Client: The target is bacterial thioredoxin, and the site is a partly greasy surface where a helix meets neighbouring loops. How does a nanobody cover those nonpolar side chains while satisfying the polar backbone among them?

Target: MSKSVMFFKSKSCPNCKQVEPVFNETIKHYKDNISATTVDITEDVQKAIDNGVMSVPTLIFFKDDIEVKRLTGVVPKDKIIQVIEGL

Starting nanobody: QVQLQESGGGLVQPGGSLRLSCAASGSITSNNVVGWYRQAPGKQREPVAISFIHGLLVYAEPVKGRFTISRDNAQNKVYLQMNSLKPEDTAVYYCWLRKRGSRTISWGQGTQVTVSS

A model of the two together, with the target as the first chain:
């Protein structure tokens, strides 16, 4: 069974700058349980399109390569943890 | 399904400009992601310019600084201004739209752009 999360961002996104350090710190505590990928949509717009991304920041959570949840905008650490713990 | 029709393609010399238009059969709103793809002969269709929601614009590296995507939601139109055209820009250009809450993508029929001396 695999668990993963994709974090979609862009360089000039103020909300991404708020979420990214919170996301990175949170994932650090779960590194043995969930793999994380960060995608800059200005560098790989096709991956954003393939995953149905509408805006940044967006977190997409997967279990066995199937999307189970997505969070958009500025999200608190507790919400990210809640989603990870429910995978 | 929104139907899309491109226009404004044609033959232009290197260094020239073209403006592509895309007419939508339904409403285009700020909750739509819209954009342009292109397909050169023998190549896969590739993204050119995408307008995400909340005003975020993303351009493919080869067109950055030369192409500008815009939209007129009141007229249900999407535009691609193409300046400083190069032979490498020769392709069929497709308009593209995704509505919020839908995984379904609407594509236009395509318009040919040829950049040649």
């Amino acid at each position: 069974m695999s668990k993963s999360v994709m974090f979609f961002k862009s360089k000039s996104c103020p909300n991404c700058k708020q979420v990214e350090p919170v996301f990175n710190e949170t994932i650090k505590h779960y590194k043995d349980n969930i793999s994380a990928t960060t995608v800059d949509i200005t560098e790989d717009v096709q991956k954003a399109i393939d995953n149905g991304v509408m805006s940044v920041p967006t977190l997409i959570f997967f279990k066995d390569d199937i999307e189970v949840k997505r969070l958009t905008g500025v999200v608190p650490k507790d919400k990210i943890i809640q989603v990870i713990e429910g995978l | 399904q929104v139907q899309l029709q491109e226009s404004g393609g044609g033959l232009v010399q290197p260094g020239g400009s073209l403006r592509l238009s895309c007419a939508a059969s339904g409403s285009i709103t700020s909750n739509n992601v819209v954009g342009w793809y292109r397909q050169a002969p023998g190549k896969q269709r590739e993204p050119v310019a995408i307008s995400f929601i909340h005003g975020l614009l993303v351009y493919a590296e080869p067109v950055k600084g030369r192409f500008t995507i815009s939209r007129d939601n009141a007229q249900n139109k999407v535009y691609l201004q193409m300046n400083s055209l190069k032979p490498e820009d020769t392709a069929v250009y497709y308009c593209w739209l995704r509505k919020r809450g839908s995984r379904t993508i609407s594509w236009g029929q395509g318009t040919q752009v040829t950049v040649s001396s």

Consultant: All structures and effects here come from comparing computed models, not from measurement. Numbering is sequential along each chain, rather than by an antibody scheme. Initially, the binder's CDR2 and framework cover target Ile41, Val45 and Ile49, while side chains from all three CDRs gather around target Met54.

Client: Would you expect I53L, in CDR2, to destabilise the complex?

Consultant: No, the complex is likely stabilised, and this becomes the parent sequence. Leucine keeps the backbone-to-backbone hydrogen bond and side-chain contact with target Met54, while losing contact with Ser55. Moving the branch away from the backbone may ease the fit, though the contacts alone don't explain the gain.

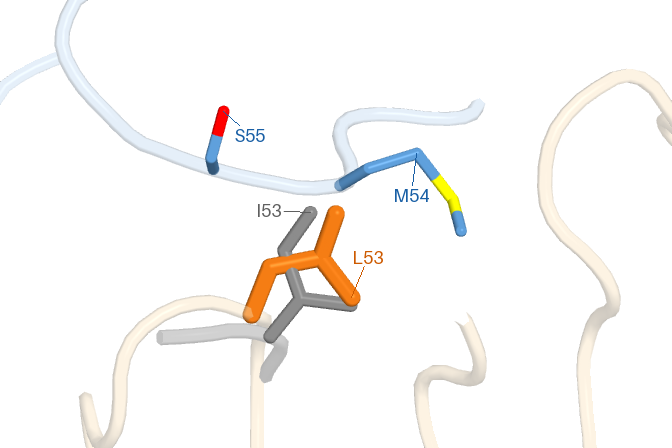
I53L beside target Met54 and Ser55, with the old side chain gray, the new one orange and target residues blue. Dashes in these pictures mark polar contacts in a single prediction; the description keeps to bonds found in a majority of the models.

Client: Is binding impaired by V33I+L53T?

Consultant: Yes, it is predicted to be severely impaired. In CDR1, Ile33 meets target Met54 as valine does. Thr53 trades nonpolar contact with Met54 for another hydrogen bond to its backbone, and binder Tyr37 leaves target Ile49. Lost nonpolar cover could be responsible, but this step cannot separate the substitutions.

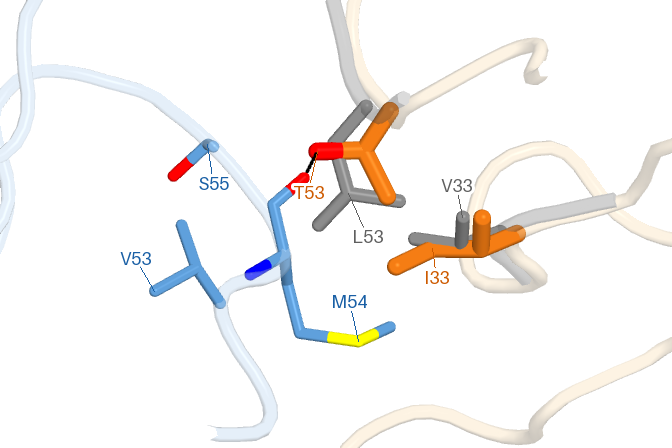
V33I+L53T with target Val53, Met54 and Ser55.

Client: How would you characterise the impact of R100K+I105K on the bound state?

Consultant: It is essentially unaltered in the model, so the parent stays. Before and after, these CDR3 positions only graze target Met54 and Ile49, respectively, which may explain the tolerance. Binder Tyr37 loses its hydrogen bond to target Gln46 without evident cost.

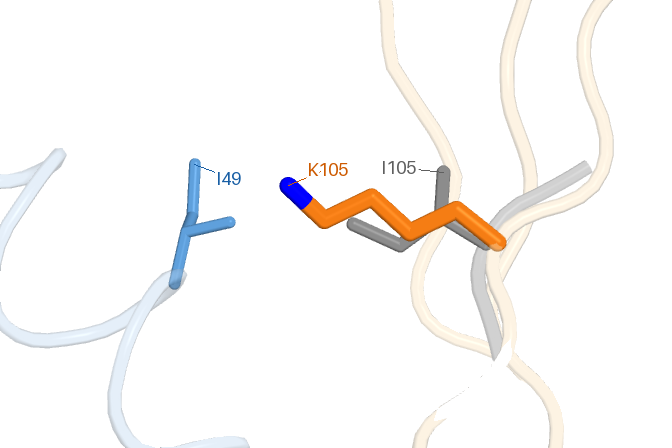
I105K beside target Ile49.

Client: Does the L56F+R98L variant lose affinity?

Consultant: Yes, predicted affinity falls sharply. In CDR2, Phe56 keeps target Ile41 but exchanges Val56 for Ser10. In CDR3, Leu98 lies against target Gly52 and Met54, but cannot supply arginine's hydrogen bond to the Ile49 backbone. Either change could be costly.

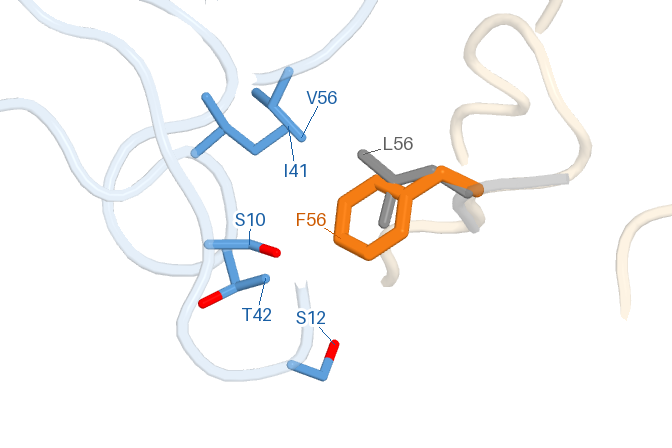
L56F among target Ser10, Ser12, Ile41, Thr42 and Val56.

Client: Would L53Y+R100L destabilise the complex?

Consultant: Yes, likely by a wide margin. The variant has no reliable modelled placement, so its contacts are unknown. Binder Leu53 sits directly against target Met54 whereas Arg100 only brushes it, making tyrosine's bulk a plausible but unproven cause.

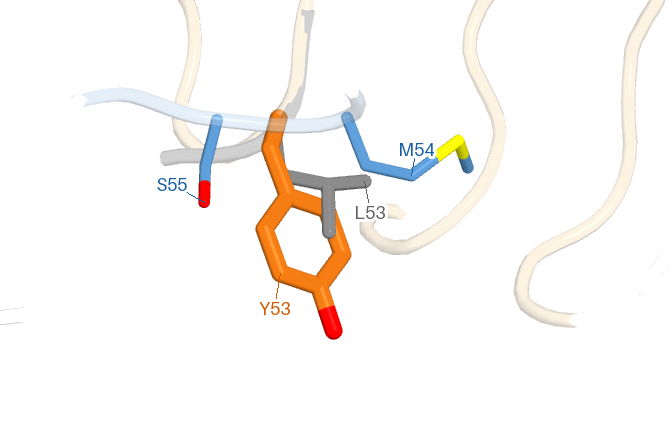
L53Y near target Met54 and Ser55.

Client: Is binding impaired by F52N?

Consultant: Yes, drastically in the prediction, which offers no trustworthy bound arrangement. The parent's CDR2 Phe52 nestles among target Ile41, Val45, Ala48, Val53 and Met54. A small polar amide presumably cannot replace a ring in that hydrophobic hollow.

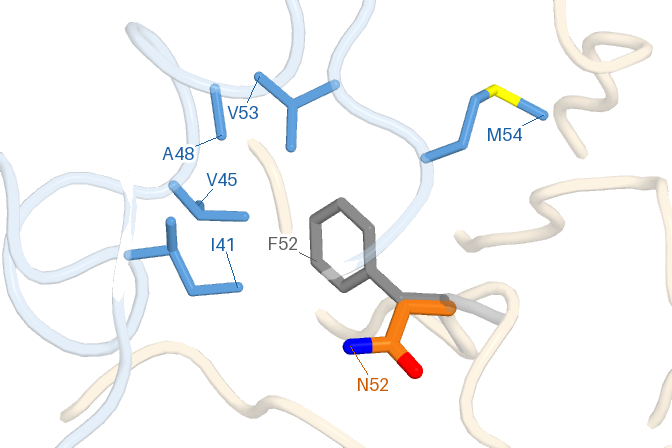
F52N laid onto the parent's pose, among target Ile41, Val45, Ala48, Val53 and Met54.

Client: What does F52L+R100Q do to the bound state?

Consultant: The modelled state is strongly destabilised. Of the ring's partners, Leu52 retains only target Met54. Gln100 moves closer to Met54, and binder Val58 loses target Thr42. Although the substitutions come together, the vacated hollow suggests that position 52 needs size and shape as well as hydrophobicity.

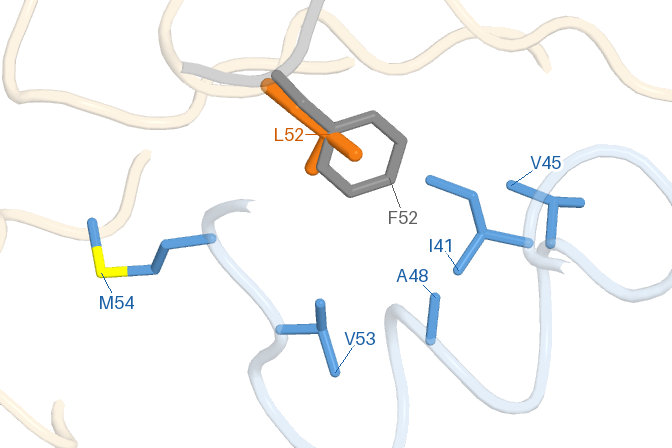
F52L with target Ile41, Val45, Ala48, Val53 and Met54.

Client: Does L53G+H54P cost affinity?

Consultant: Yes, a large loss is predicted, with no dependable docking geometry. Glycine removes the side chain covering target Met54, while proline replaces a histidine that skims Ser55. Both change backbone flexibility and might disturb CDR2's hydrogen bond to Met54.

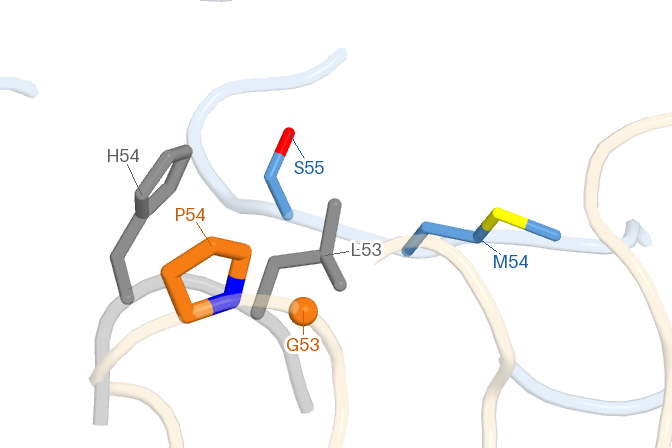
L53G+H54P beside target Met54 and Ser55.

Client: Would you expect L56Y to destabilise the complex?

Consultant: Yes, it is likely much less stable. Binder Leu56 touches target Ile41 and Val56; tyrosine keeps Val56 but leaves Ile41 and reaches Cys13. Together with the Phe56 variant, this suggests an aromatic ring fits poorly here.

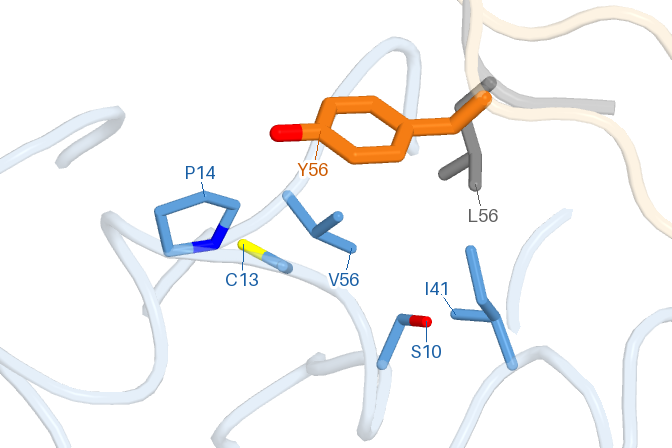
L56Y among target Ser10, Cys13, Pro14, Ile41 and Val56.

Client: Is binding impaired by K99R+G101A?

Consultant: Not at all; predicted binding is enhanced, and both substitutions enter the parent sequence. Position 99 still only grazes target Met54, and 101 still has no lasting partner. Elsewhere, binder Pro47, Arg100 and Arg103 gain contact with target Gln46, Met54 and Gly52, respectively. The Tyr37 hydrogen bond to target Gln46 and the Arg103 salt bridge to target Glu67 disappear. CDR3 may settle differently, but neither substitution can be credited individually.

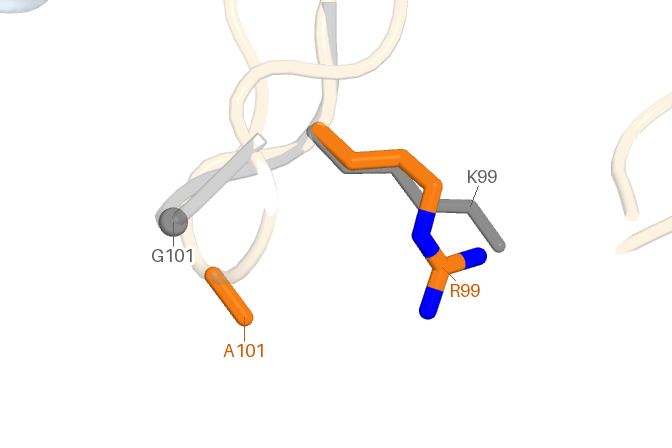
K99R+G101A, with no target residue near enough to draw.

Client: How does V33T+S102T affect the bound state?

Consultant: It is predicted to be destabilised. Thr33 resembles valine in shape but is more polar, and its contact with target Met54 becomes marginal. Position 102 stays unengaged, while binder Arg103 comes against target Arg70. Reduced cover of Met54 is one possible cause.

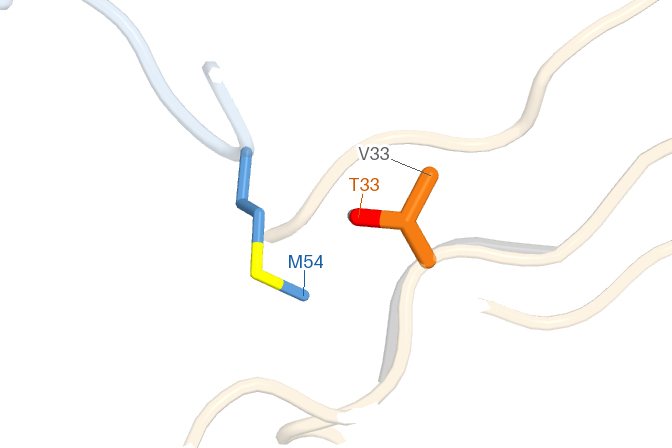
V33T beside target Met54.

Client: Does the V58A+R100N variant lose affinity?

Consultant: Yes, computed affinity drops. CDR2's Val58 spans target Ile41, Thr42 and Val45, whereas alanine reaches only Thr42. Asn100 maintains contact with Met54. Binder Phe52 also loses target Val45, and a new hydrogen bond from binder Lys64 to the target Thr42 backbone apparently fails to compensate.

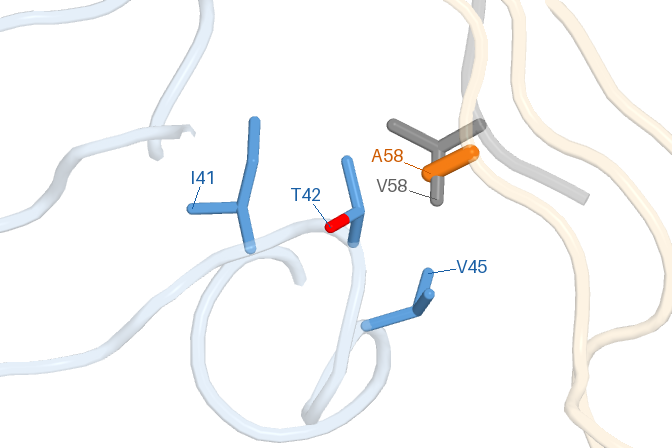
V58A with target Ile41, Thr42 and Val45.

Client: Would L53T alone destabilise the complex?

Consultant: Yes, likely severely. Threonine keeps the backbone pairing and contact with target Met54 and adds a hydrogen bond, while binder Arg103 loses target Gly52. The extra bond evidently doesn't make up for replacing leucine, perhaps because threonine offers less nonpolar surface and its hydroxyl must shed water.

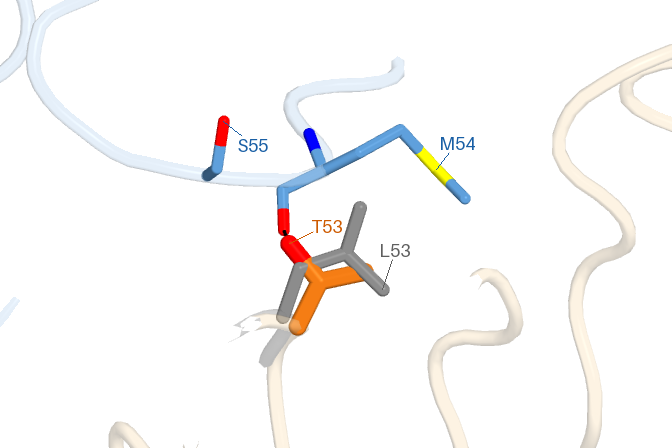
L53T beside target Met54 and Ser55.

Client: Is binding impaired by V58S?

Consultant: Yes, the predicted impairment is large. Serine keeps target Val45 but loses Ile41 and Thr42, although binder Leu56 gains target Ser10. As with alanine, the side chain seems too small, and its hydroxyl may suit these greasy neighbours poorly.

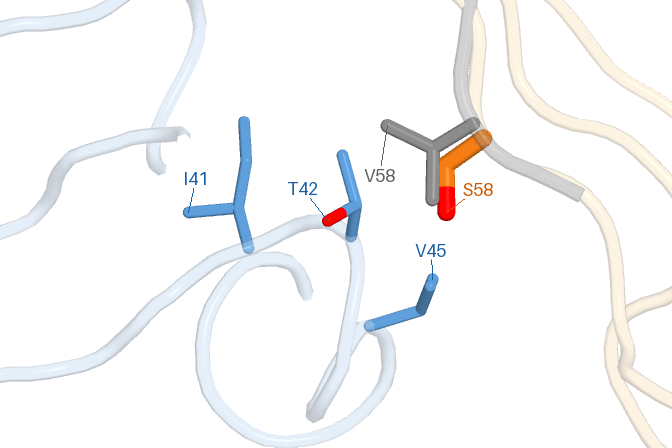
V58S with target Ile41, Thr42 and Val45.

Client: How would you characterise the impact of N31I+R98T?

Consultant: The bound state is computed to be heavily destabilised. CDR1 position 31 remains at the fringe of target Met54. Thr98 loses the hydrogen bond to the target Ile49 backbone and scarcely reaches Met54. The bonds to target Gln46 and Glu67 return without rescuing the design, so suspicion falls on losing arginine.

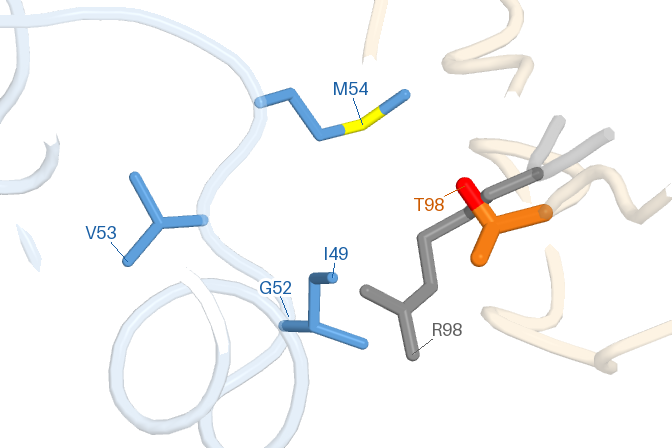
R98T near target Ile49, Gly52, Val53 and Met54.

Client: Does the R98G variant lose affinity?

Consultant: Yes, predicted affinity falls steeply, this time with position 98 isolated. The bond to target Ile49 and most contact with Met54 vanish. Binder Phe52 also exchanges target Val53 for Ile49, and binder Tyr37 loses Ile49. Arginine probably combines two jobs: its long stem covers methionine while its tip donates a hydrogen bond to the backbone.

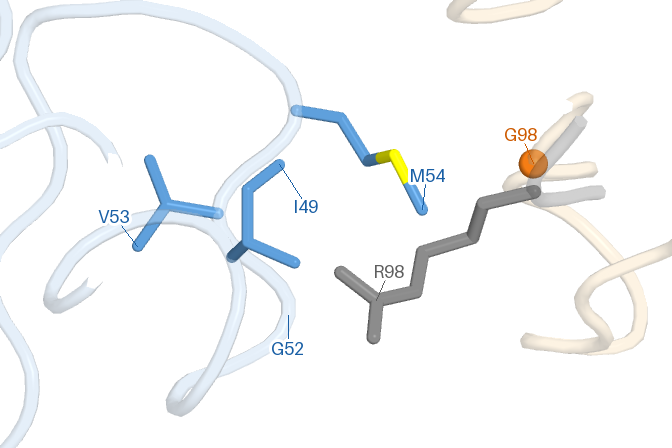
R98G near target Ile49, Gly52, Val53 and Met54.

Client: Would you expect I50V+T104P to destabilise the complex?

Consultant: No, it is likely stabilised, and both substitutions are kept. CDR2's smaller Val50 still meets target Val45 and Ile49, and CDR3 position 104 still has no stable contact. Binder Tyr37 regains its bond to target Gln46, Arg98 adds target Gly52, and Ala101 meets target Arg70. Binder Arg100 and Arg103 lose their contacts, but Arg103 also escapes the like charge of Arg70. Proline may reshape the loop and relieve repulsion, though its share of the gain is unresolved.

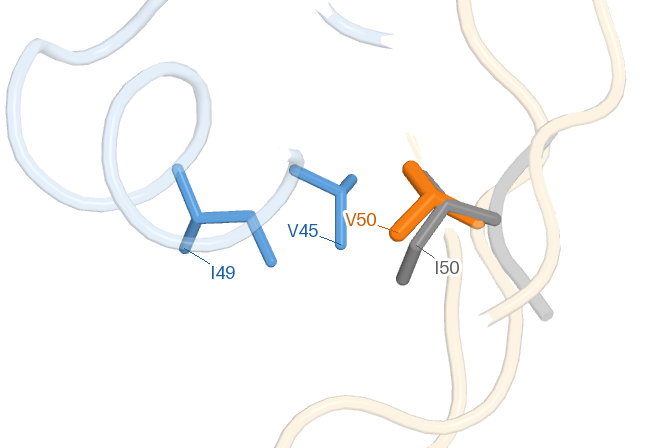
I50V beside target Val45 and Ile49.

Client: Which design is best overall?

Consultant: The one carrying I50V+I53L+K99R+G101A+T104P. Its interface is modelled with confidence, and its predicted binding is far better than at the start.

Final nanobody: QVQLQESGGGLVQPGGSLRLSCAASGSITSNNVVGWYRQAPGKQREPVAVSFLHGLLVYAEPVKGRFTISRDNAQNKVYLQMNSLKPEDTAVYYCWLRRRASRPISWGQGTQVTVSS

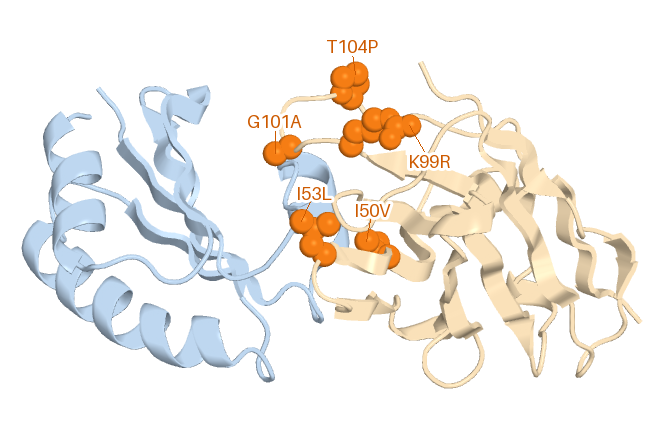
The final complex, with the target pale blue, the binder pale orange and side chains differing from the start as orange spheres.

Client: So what does this target want from a binder?

Consultant: The predictions favor a well-fitted nonpolar surface secured by hydrogen bonds to the target backbone. On the binder, that means Phe52 in the hollow, Leu53 pairing with and covering target Met54, and Arg98 reaching the target Ile49 backbone. Around them, aliphatic Val33, Val50, Leu56 and Val58 cover target Met54, Ile49, Val45 and Ile41, supported by binder Tyr37, Pro47 and Trp96.

They disfavor shrinking positions 52, 58 or 98, placing rings at 56, and replacing leucine at 53 with threonine, even for an extra hydrogen bond. CDR3 beyond Arg98 appears more adaptable, and keeping its positive charges away from target Arg70 may help.